# Tuning a minibinder against a plant leucine-rich repeat protein

The target is a leucine-rich repeat-containing N-terminal plant-type domain-containing protein from Mesangiospermae.

Target sequence: MEHVFKIGTSFPSGSLTYVDLSDNSFTSGIQQISVGTLERVVYLNLSHNLQEGQLPTSIEKLKALQSLDLSYNKFGFGLVEALANLSHLETLKLQRNQFTGRIPAEFLNLKNLKGLDLSDNLLVGEILAGKPLSDFPQSCFTGNTGLCGKPLSPCKS

Starting binder: MNSEQKKLVKGIKGKSHRESIKYIIKEAPDAEPQDIADFLKLLGAFQFGASNEETEKIFEKLWKKR

Backbone model:
Amino acid sequence: MEHVFKIGTSFPSGSLTYVDLSDNSFTSGIQQISVGTLERVVYLNLSHNLQEGQLPTSIEKLKALQSLDLSYNKFGFGLVEALANLSHLETLKLQRNQFTGRIPAEFLNLKNLKGLDLSDNLLVGEILAGKPLSDFPQSCFTGNTGLCGKPLSPCKS
Amino acid sequence: MNSEQKKLVKGIKGKSHRESIKYIIKEAPDAEPQDIADFLKLLGAFQFGASNEETEKIFEKLWKKR
């Protein structure tokens, strides 16, 4: 049987479920996520690019997503609460960006989250108590000088 | 699996959008056309700022000729 080149589907699936576009120089593109292109994607890795701007609310349309890696980019503005609508999400890597604002309270709705990294951003405010956020070590939140609350130092009040 | 996608992205360096589509079609002759089309739409957006419709039109024309 000849080897068949697979462009990102897993056996026996015939759909694009795995996308790795990491380690490139892309500056945009995620804002143009279209319905029907990524709906079956389970794994999306766009780490180590030059992506900037705000994450689009259309990110919530990636209903099958279990692993999202946007680390080592130049994303800014706030974390959109739409990320919490990714109900199957197990791993969220956003470290080494320029995200600002608070961690959305809606992140407590990510019931399947088992991996998180928000380190080295510009996030501020209190890390809300409760699962899944309470399950993650300090290293997932360090490098955000404006963040406080467990597992980081208590908020000053 | 992720190495195949990265190899394709490396192979299109310096190519135009059309040349990149032609290259990828050649490198993945046994892949399902919808999977190629979906991947090309992502590359079109990220690398070339192209619309899905533009990419699809080029892909369909080149796929027919292969």

All structures and outcomes here come from computation, and none has been measured in an experiment.

## 1. V9→I and A45→T

Binder V9, in helix 1, grazes the target's L21, N24 and F26, while A45, in helix 3, grazes its G29 and Q32. Once both mutations are introduced, the predicted interaction probably weakens. The starting binder remains the template, the best design so far, on which each candidate is built.

The pose shifts and the binder's M1 reaches target L21, but neither enlarged side chain finds a firm contact. The extra bulk seems to buy nothing in this arrangement.

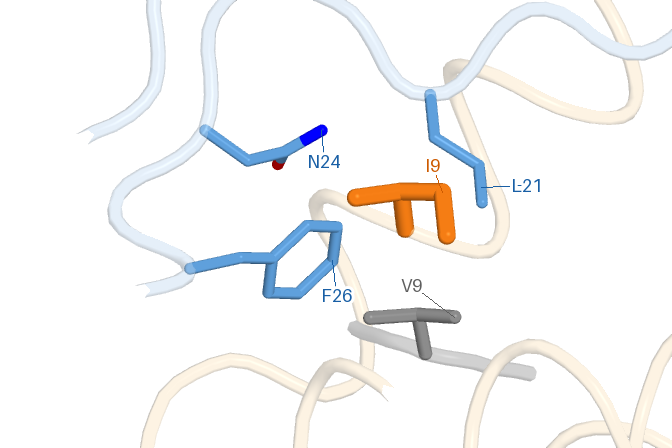
V9→I beside target L21, N24 and F26, with the old side chain in gray, the new one in orange and the target's residues in blue. These views use one predicted model apiece and draw its polar contacts as dashes; a bond that most other predictions lack is treated as absent in the text.

## 2. E27→D and D38→E

Binder E27, in helix 2, brushes target F5, and D38, in helix 3, brushes target L16, G36 and T37. If the binder is edited this way, it is expected to bind much less strongly, so the template stays.

The candidate cannot be placed on the target with confidence. Both mutations preserve charge, which suggests that side-chain length matters at one site or both, though such faint contacts do not explain so large a loss.

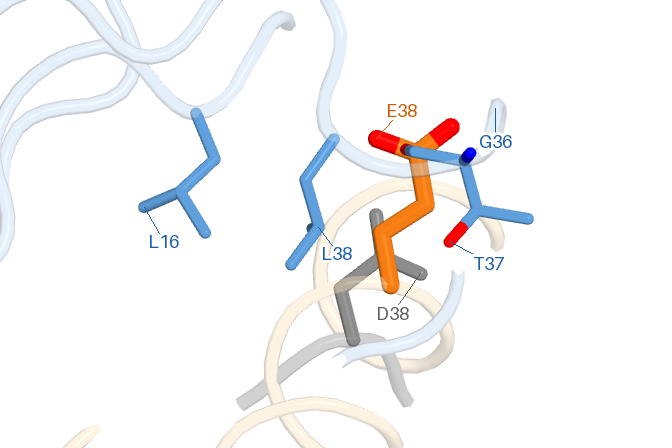
D38→E with target L16, G36, T37 and L38.

## 3. N2→V, K6→N, V9→I and F46→L

Binder N2 rests on target Y18, K6 forms salt bridges with target D20 and D23 and a hydrogen bond with S22, and V9 is marginal. F46, in helix 3, fills a patch made of target L21, F26, S28, G29, I30 and L46. The modelled complex binds about as tightly as the template, which is retained.

V2 lets go of the target. N6 trades the salt bridges for hydrogen bonds to target N24 and the D20 backbone, and I9 settles against target L21 and F26. The leucine at position 46 covers less of the patch but keeps it nonpolar. Gains and losses may simply cancel.

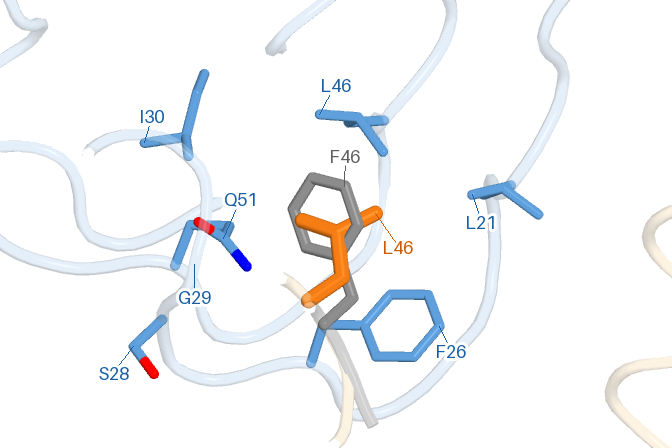
F46→L among target L21, F26, S28, G29, I30, L46 and Q51.

## 4. L42→N

Binder L42, in helix 3, nestles against the target's V19, T37 and L38. In this variant, the predicted bond with the target is far weaker than in the template, and the mutation is dropped.

No reliable pose emerges. Asparagine is close to leucine in size, so polarity is the likely problem: its amide would shed water to enter a largely greasy site with few hydrogen-bond partners.

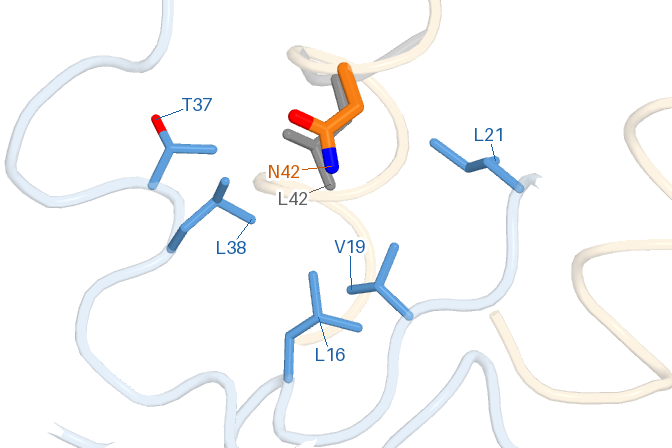
L42→N laid onto the template's pose, with target L16, V19, L21, T37 and L38.

## 5. D30→H

Binder D30 sits in a loop and only skims target V4. After this mutation, the binder likely binds as before in the prediction, and the template is unchanged.

H30 has no lasting contact. As the pose shifts, binder A45 meets target Q32 and binder F39 leaves target I7. Position 30 is probably too peripheral for its charge to matter much.

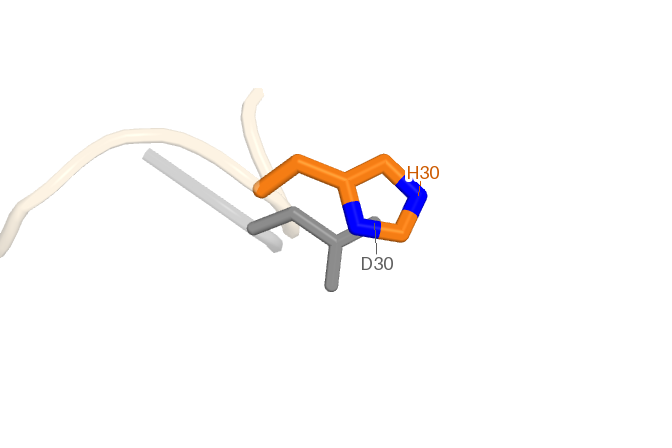
D30→H with the old binder laid onto the new pose, and no target residue close enough to draw.

## 6. L42→I and A45→T

Binder L42 lies against target V19, T37 and L38, and A45 hovers at the edge of target G29 and Q32. According to the prediction, this variant binds far better than the template and takes its place.

In a shifted pose, I42 keeps the same partners, while T45 now fits against target G29, Q32 and I33. Both side chains branch close to the backbone and may together give helix 3 a better-matched surface. A45→T did not pay off in candidate 1, so its value may depend on its companion, but neither mutation is isolated here.

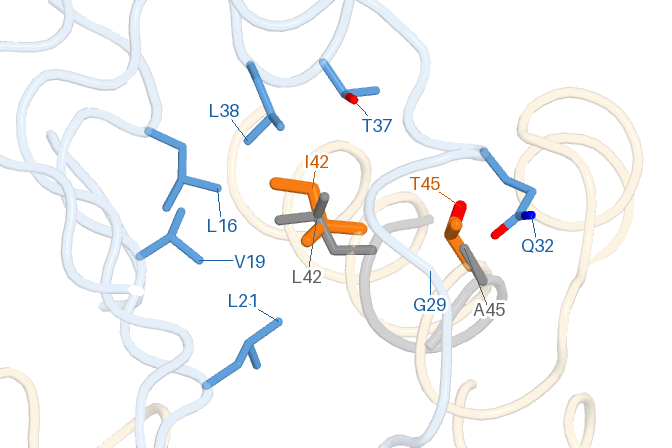
L42→I and A45→T with target L16, V19, L21, G29, Q32, T37 and L38.

## 7. V9→I and Q47→A

Binder V9 is still only just within reach of target L21, N24 and F26, and Q47, in helix 3, leans on that F26. Once these mutations are introduced, the computed interaction weakens, so neither is kept.

I9 engages target L21 and A47 still touches F26, but the pose moves. Binder M1 takes up target Y18 and V19, while binder Q5 loses its hydrogen bonds to the backbone of target Y18 and D20. That rearrangement may cost more than the new packing returns.

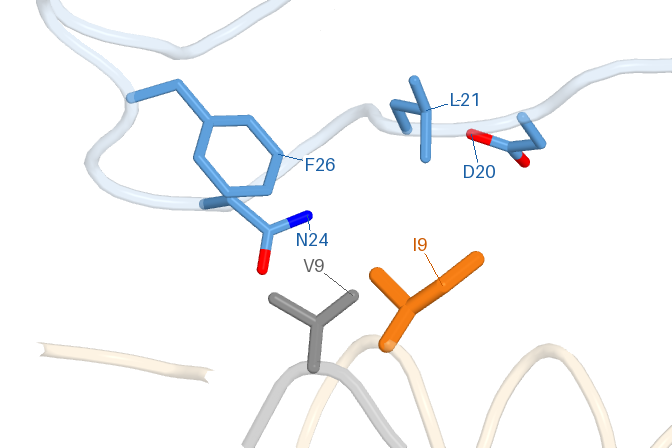
V9→I with target D20, L21, N24 and F26.

## 8. F39→Y and L43→V

Both positions lie in the binder's helix 3, where F39 presses on target L21 and L43 lightly meets target L21 and F26. If the binder carries both mutations, it is predicted to bind much less strongly, and the template stands.

Y39 contacts target I7 instead, V43 loses touch with the target, and binder D38 comes away from target L16. An added hydroxyl in nonpolar surroundings could be responsible, as could a gap left by the shorter valine.

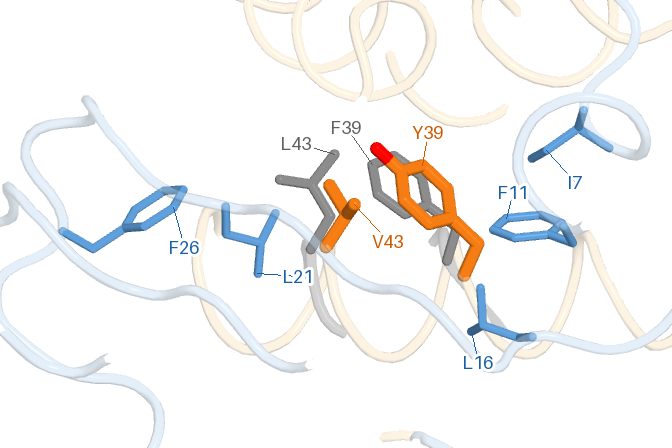
F39→Y and L43→V with target I7, F11, L16, L21 and F26.

## 9. N2→E, E32→D, Q47→A and N52→E

Binder N2 contacts target Y18, E32 grazes target F11, Q47 rests on target F26, and N52, in helix 4, hydrogen-bonds to target S34. The complex with this variant is predicted to bind more tightly than the template, and all four mutations carry forward.

The pose shifts. E2 makes no stable contact, while D32 and A47 keep their predecessors' partners. E52 lies along target I33 and S34 and hydrogen-bonds to T37 and to both the side chain and backbone of S34. Glutamate's longer reach is a plausible source of the gain, although the other mutations may contribute.

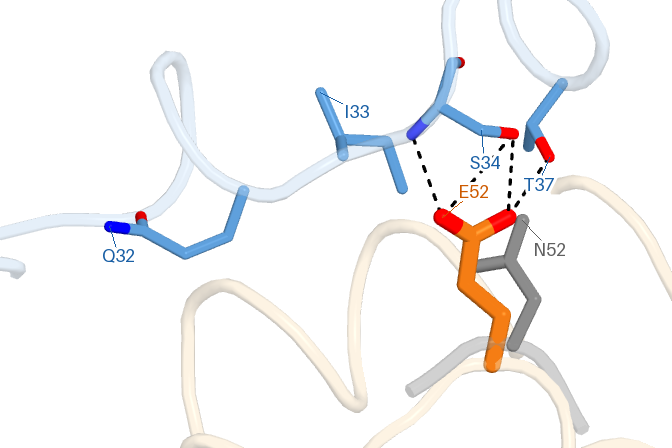
N52→E with target Q32, I33, S34 and T37.

## 10. F46→R and A47→N

Binder F46 is now surrounded by target L21, F26, S28, G29, I30, I33, L46 and Q51, with A47 alongside on F26. In this variant, the modelled bond with the target is far weaker than in the template, so both mutations are discarded.

The pose moves, with N47 still on target F26. R46 hydrogen-bonds to target Q51 and the S28 backbone but gives up L21, G29, I30 and I33. Those bonds probably cannot repay the lost packing and the cost of placing a charge in a hydrophobic patch.

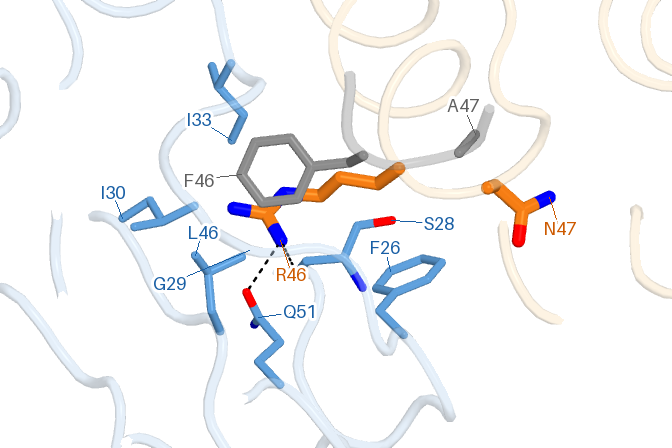
F46→R and A47→N with target F26, S28, G29, I30, I33, L46 and Q51.

## 11. E4→N, L43→M, T45→M and E52→V

Binder E4 lies on target F5, L43 skims target L21, T45 fits against target G29, Q32 and I33, and E52 hydrogen-bonds to target S34 and T37. After these mutations, the binder likely binds more loosely in the model, and the template holds.

In the shifted pose, N4 and M43 have no persistent partners, M45 retains only target Q32, and V52 only rests on target T37. The loss may be spread over several sites, with methionine perhaps too long for the spot threonine filled.

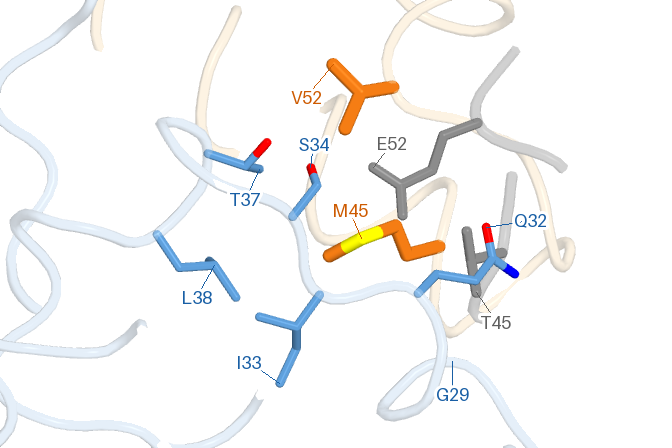
T45→M and E52→V with target G29, Q32, I33, S34, T37 and L38.

## 12. K6→S and K7→R

Binder K6 touches target D20, hydrogen-bonds to S22 and forms a salt bridge with D23, whereas K7 has no regular partner. According to the prediction, the variant binds about as well as the template, which stays in place.

S6 hardly reaches the target and R7 remains unengaged. However, binder K10, a helical turn along, now pairs with target D23. This substitute salt bridge may explain why K6 can be spared.

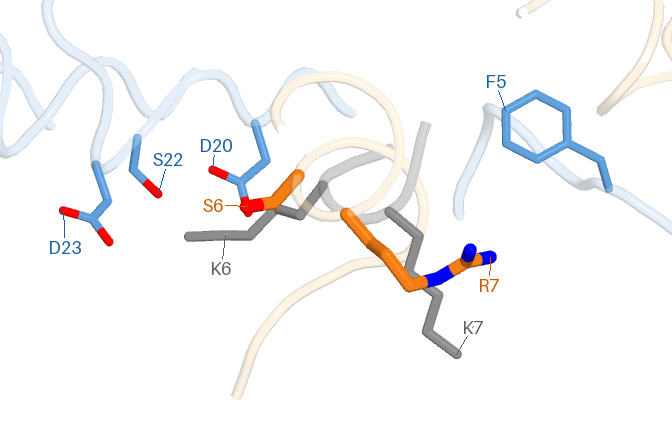
K6→S and K7→R with target F5, D20, S22 and D23.

## 13. Q5→R, E27→D, A31→G and D35→E

Binder Q5 hydrogen-bonds to the backbone of target Y18 and D20, and D35 to the backbone and side chain of target S15. E27 and A31 have no consistent contacts. Once all four mutations are introduced, the predicted interaction weakens sharply, and the candidate is set aside.

The pose shifts, leaving R5 loosely near target S10, F11, P12 and L16. E35 touches target S15 without hydrogen-bonding, and D27 and G31 stay clear. Longer side chains at 5 and 35 plausibly spoil the hydrogen-bond geometry, though the other mutations cannot be excluded.

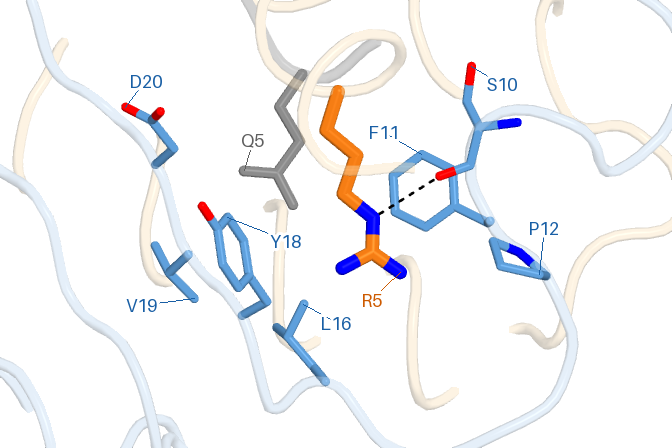
Q5→R with target S10, F11, P12, L16, Y18, V19 and D20.

## 14. K6→H and E52→L

Binder K6 engages target D20, S22 and D23, while E52 engages target I33, S34 and T37. If the binder is edited at both sites, it is expected to bind about as strongly, so the template is kept.

H6 hydrogen-bonds to the backbone of target S22, binder K10 again reaches target D23, and L52 rests on target T37. E52's hydrogen bonds therefore appear replaceable, at least in this combination, which tempers the explanation offered for candidate 9.

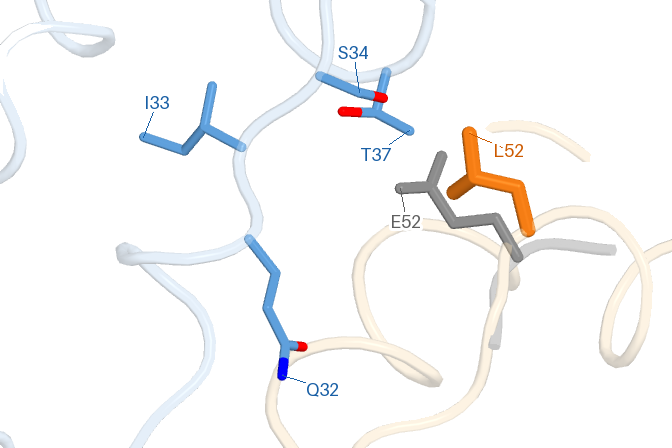
E52→L with target Q32, I33, S34 and T37.

## 15. V9→I

Binder V9 remains on the fringe of target L21, N24 and F26. The computed complex with this variant binds more tightly than the template, and the candidate becomes the new template.

I9 sits against target L21, which binder I42 now also reaches. Binder E4 and K6 gain hydrogen bonds to the backbone of target K6 and S22, respectively. The extra carbon likely fills a small gap. This mutation brought no net gain in candidates 1, 3 and 7, where other mutations or the earlier templates may have masked or prevented its benefit.

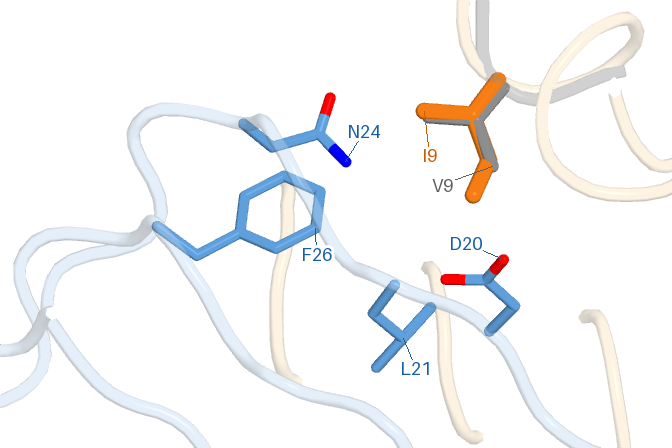
V9→I with target D20, L21, N24 and F26.

## 16. L8→R

Binder L8, in helix 1, lies against the target's F5 and I7. In this variant, the predicted bond with the target is weaker than in the template, so leucine stays.

R8 only brushes target I7, and binder E4 loses its hydrogen bond to the backbone of target K6. A flexible, charged side chain is probably a poor cover for these hydrophobic residues.

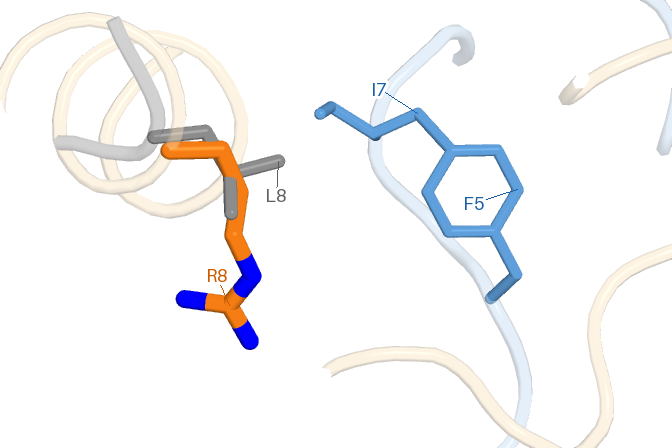
L8→R with target F5 and I7.

## The final design and what the predictions favor

Candidate 15 is the best design overall and is predicted to bind far better than the starting binder. It carries N2→E, V9→I, E32→D, L42→I, A45→T, Q47→A and N52→E.

Final binder: MESEQKKLIKGIKGKSHRESIKYIIKEAPDADPQDIADFLKILGTFAFGASEEETEKIFEKLWKKR

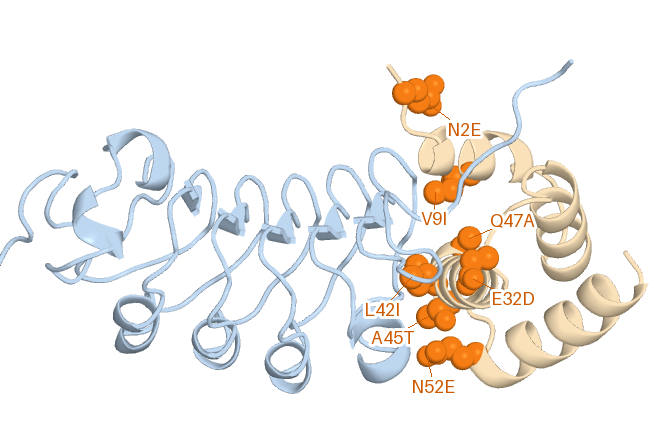
The whole final complex, with the target in pale blue, the binder in pale orange and the side chains that differ from the start as orange spheres.

The predictions favor a largely nonpolar face on binder helices 1 and 3. In helix 1, L8 covers target F5 and I7, and I9 meets target L21. In helix 3, F39 contacts target I7, I42 sits among target V19, L21, T37 and L38, and F46 fills the patch around target F26 and I30. Compact T45, introduced together with I42, suits target G29, Q32 and I33.

Around this core, the favored designs keep binder Q5 and D35, whose polar side chains reach the target's backbone around Y18 and S15. Binder K6 and E52 also make polar contacts, but both appear replaceable in some combinations, and position 30 accepts histidine.

The clearest things to avoid are a polar side chain at binder position 42 and arginine at 8. Arginine at 5 or 46, tyrosine at 39 with valine at 43, and altered acid lengths at 27, 35 and 38 are also suspect, although they were only tried in groups.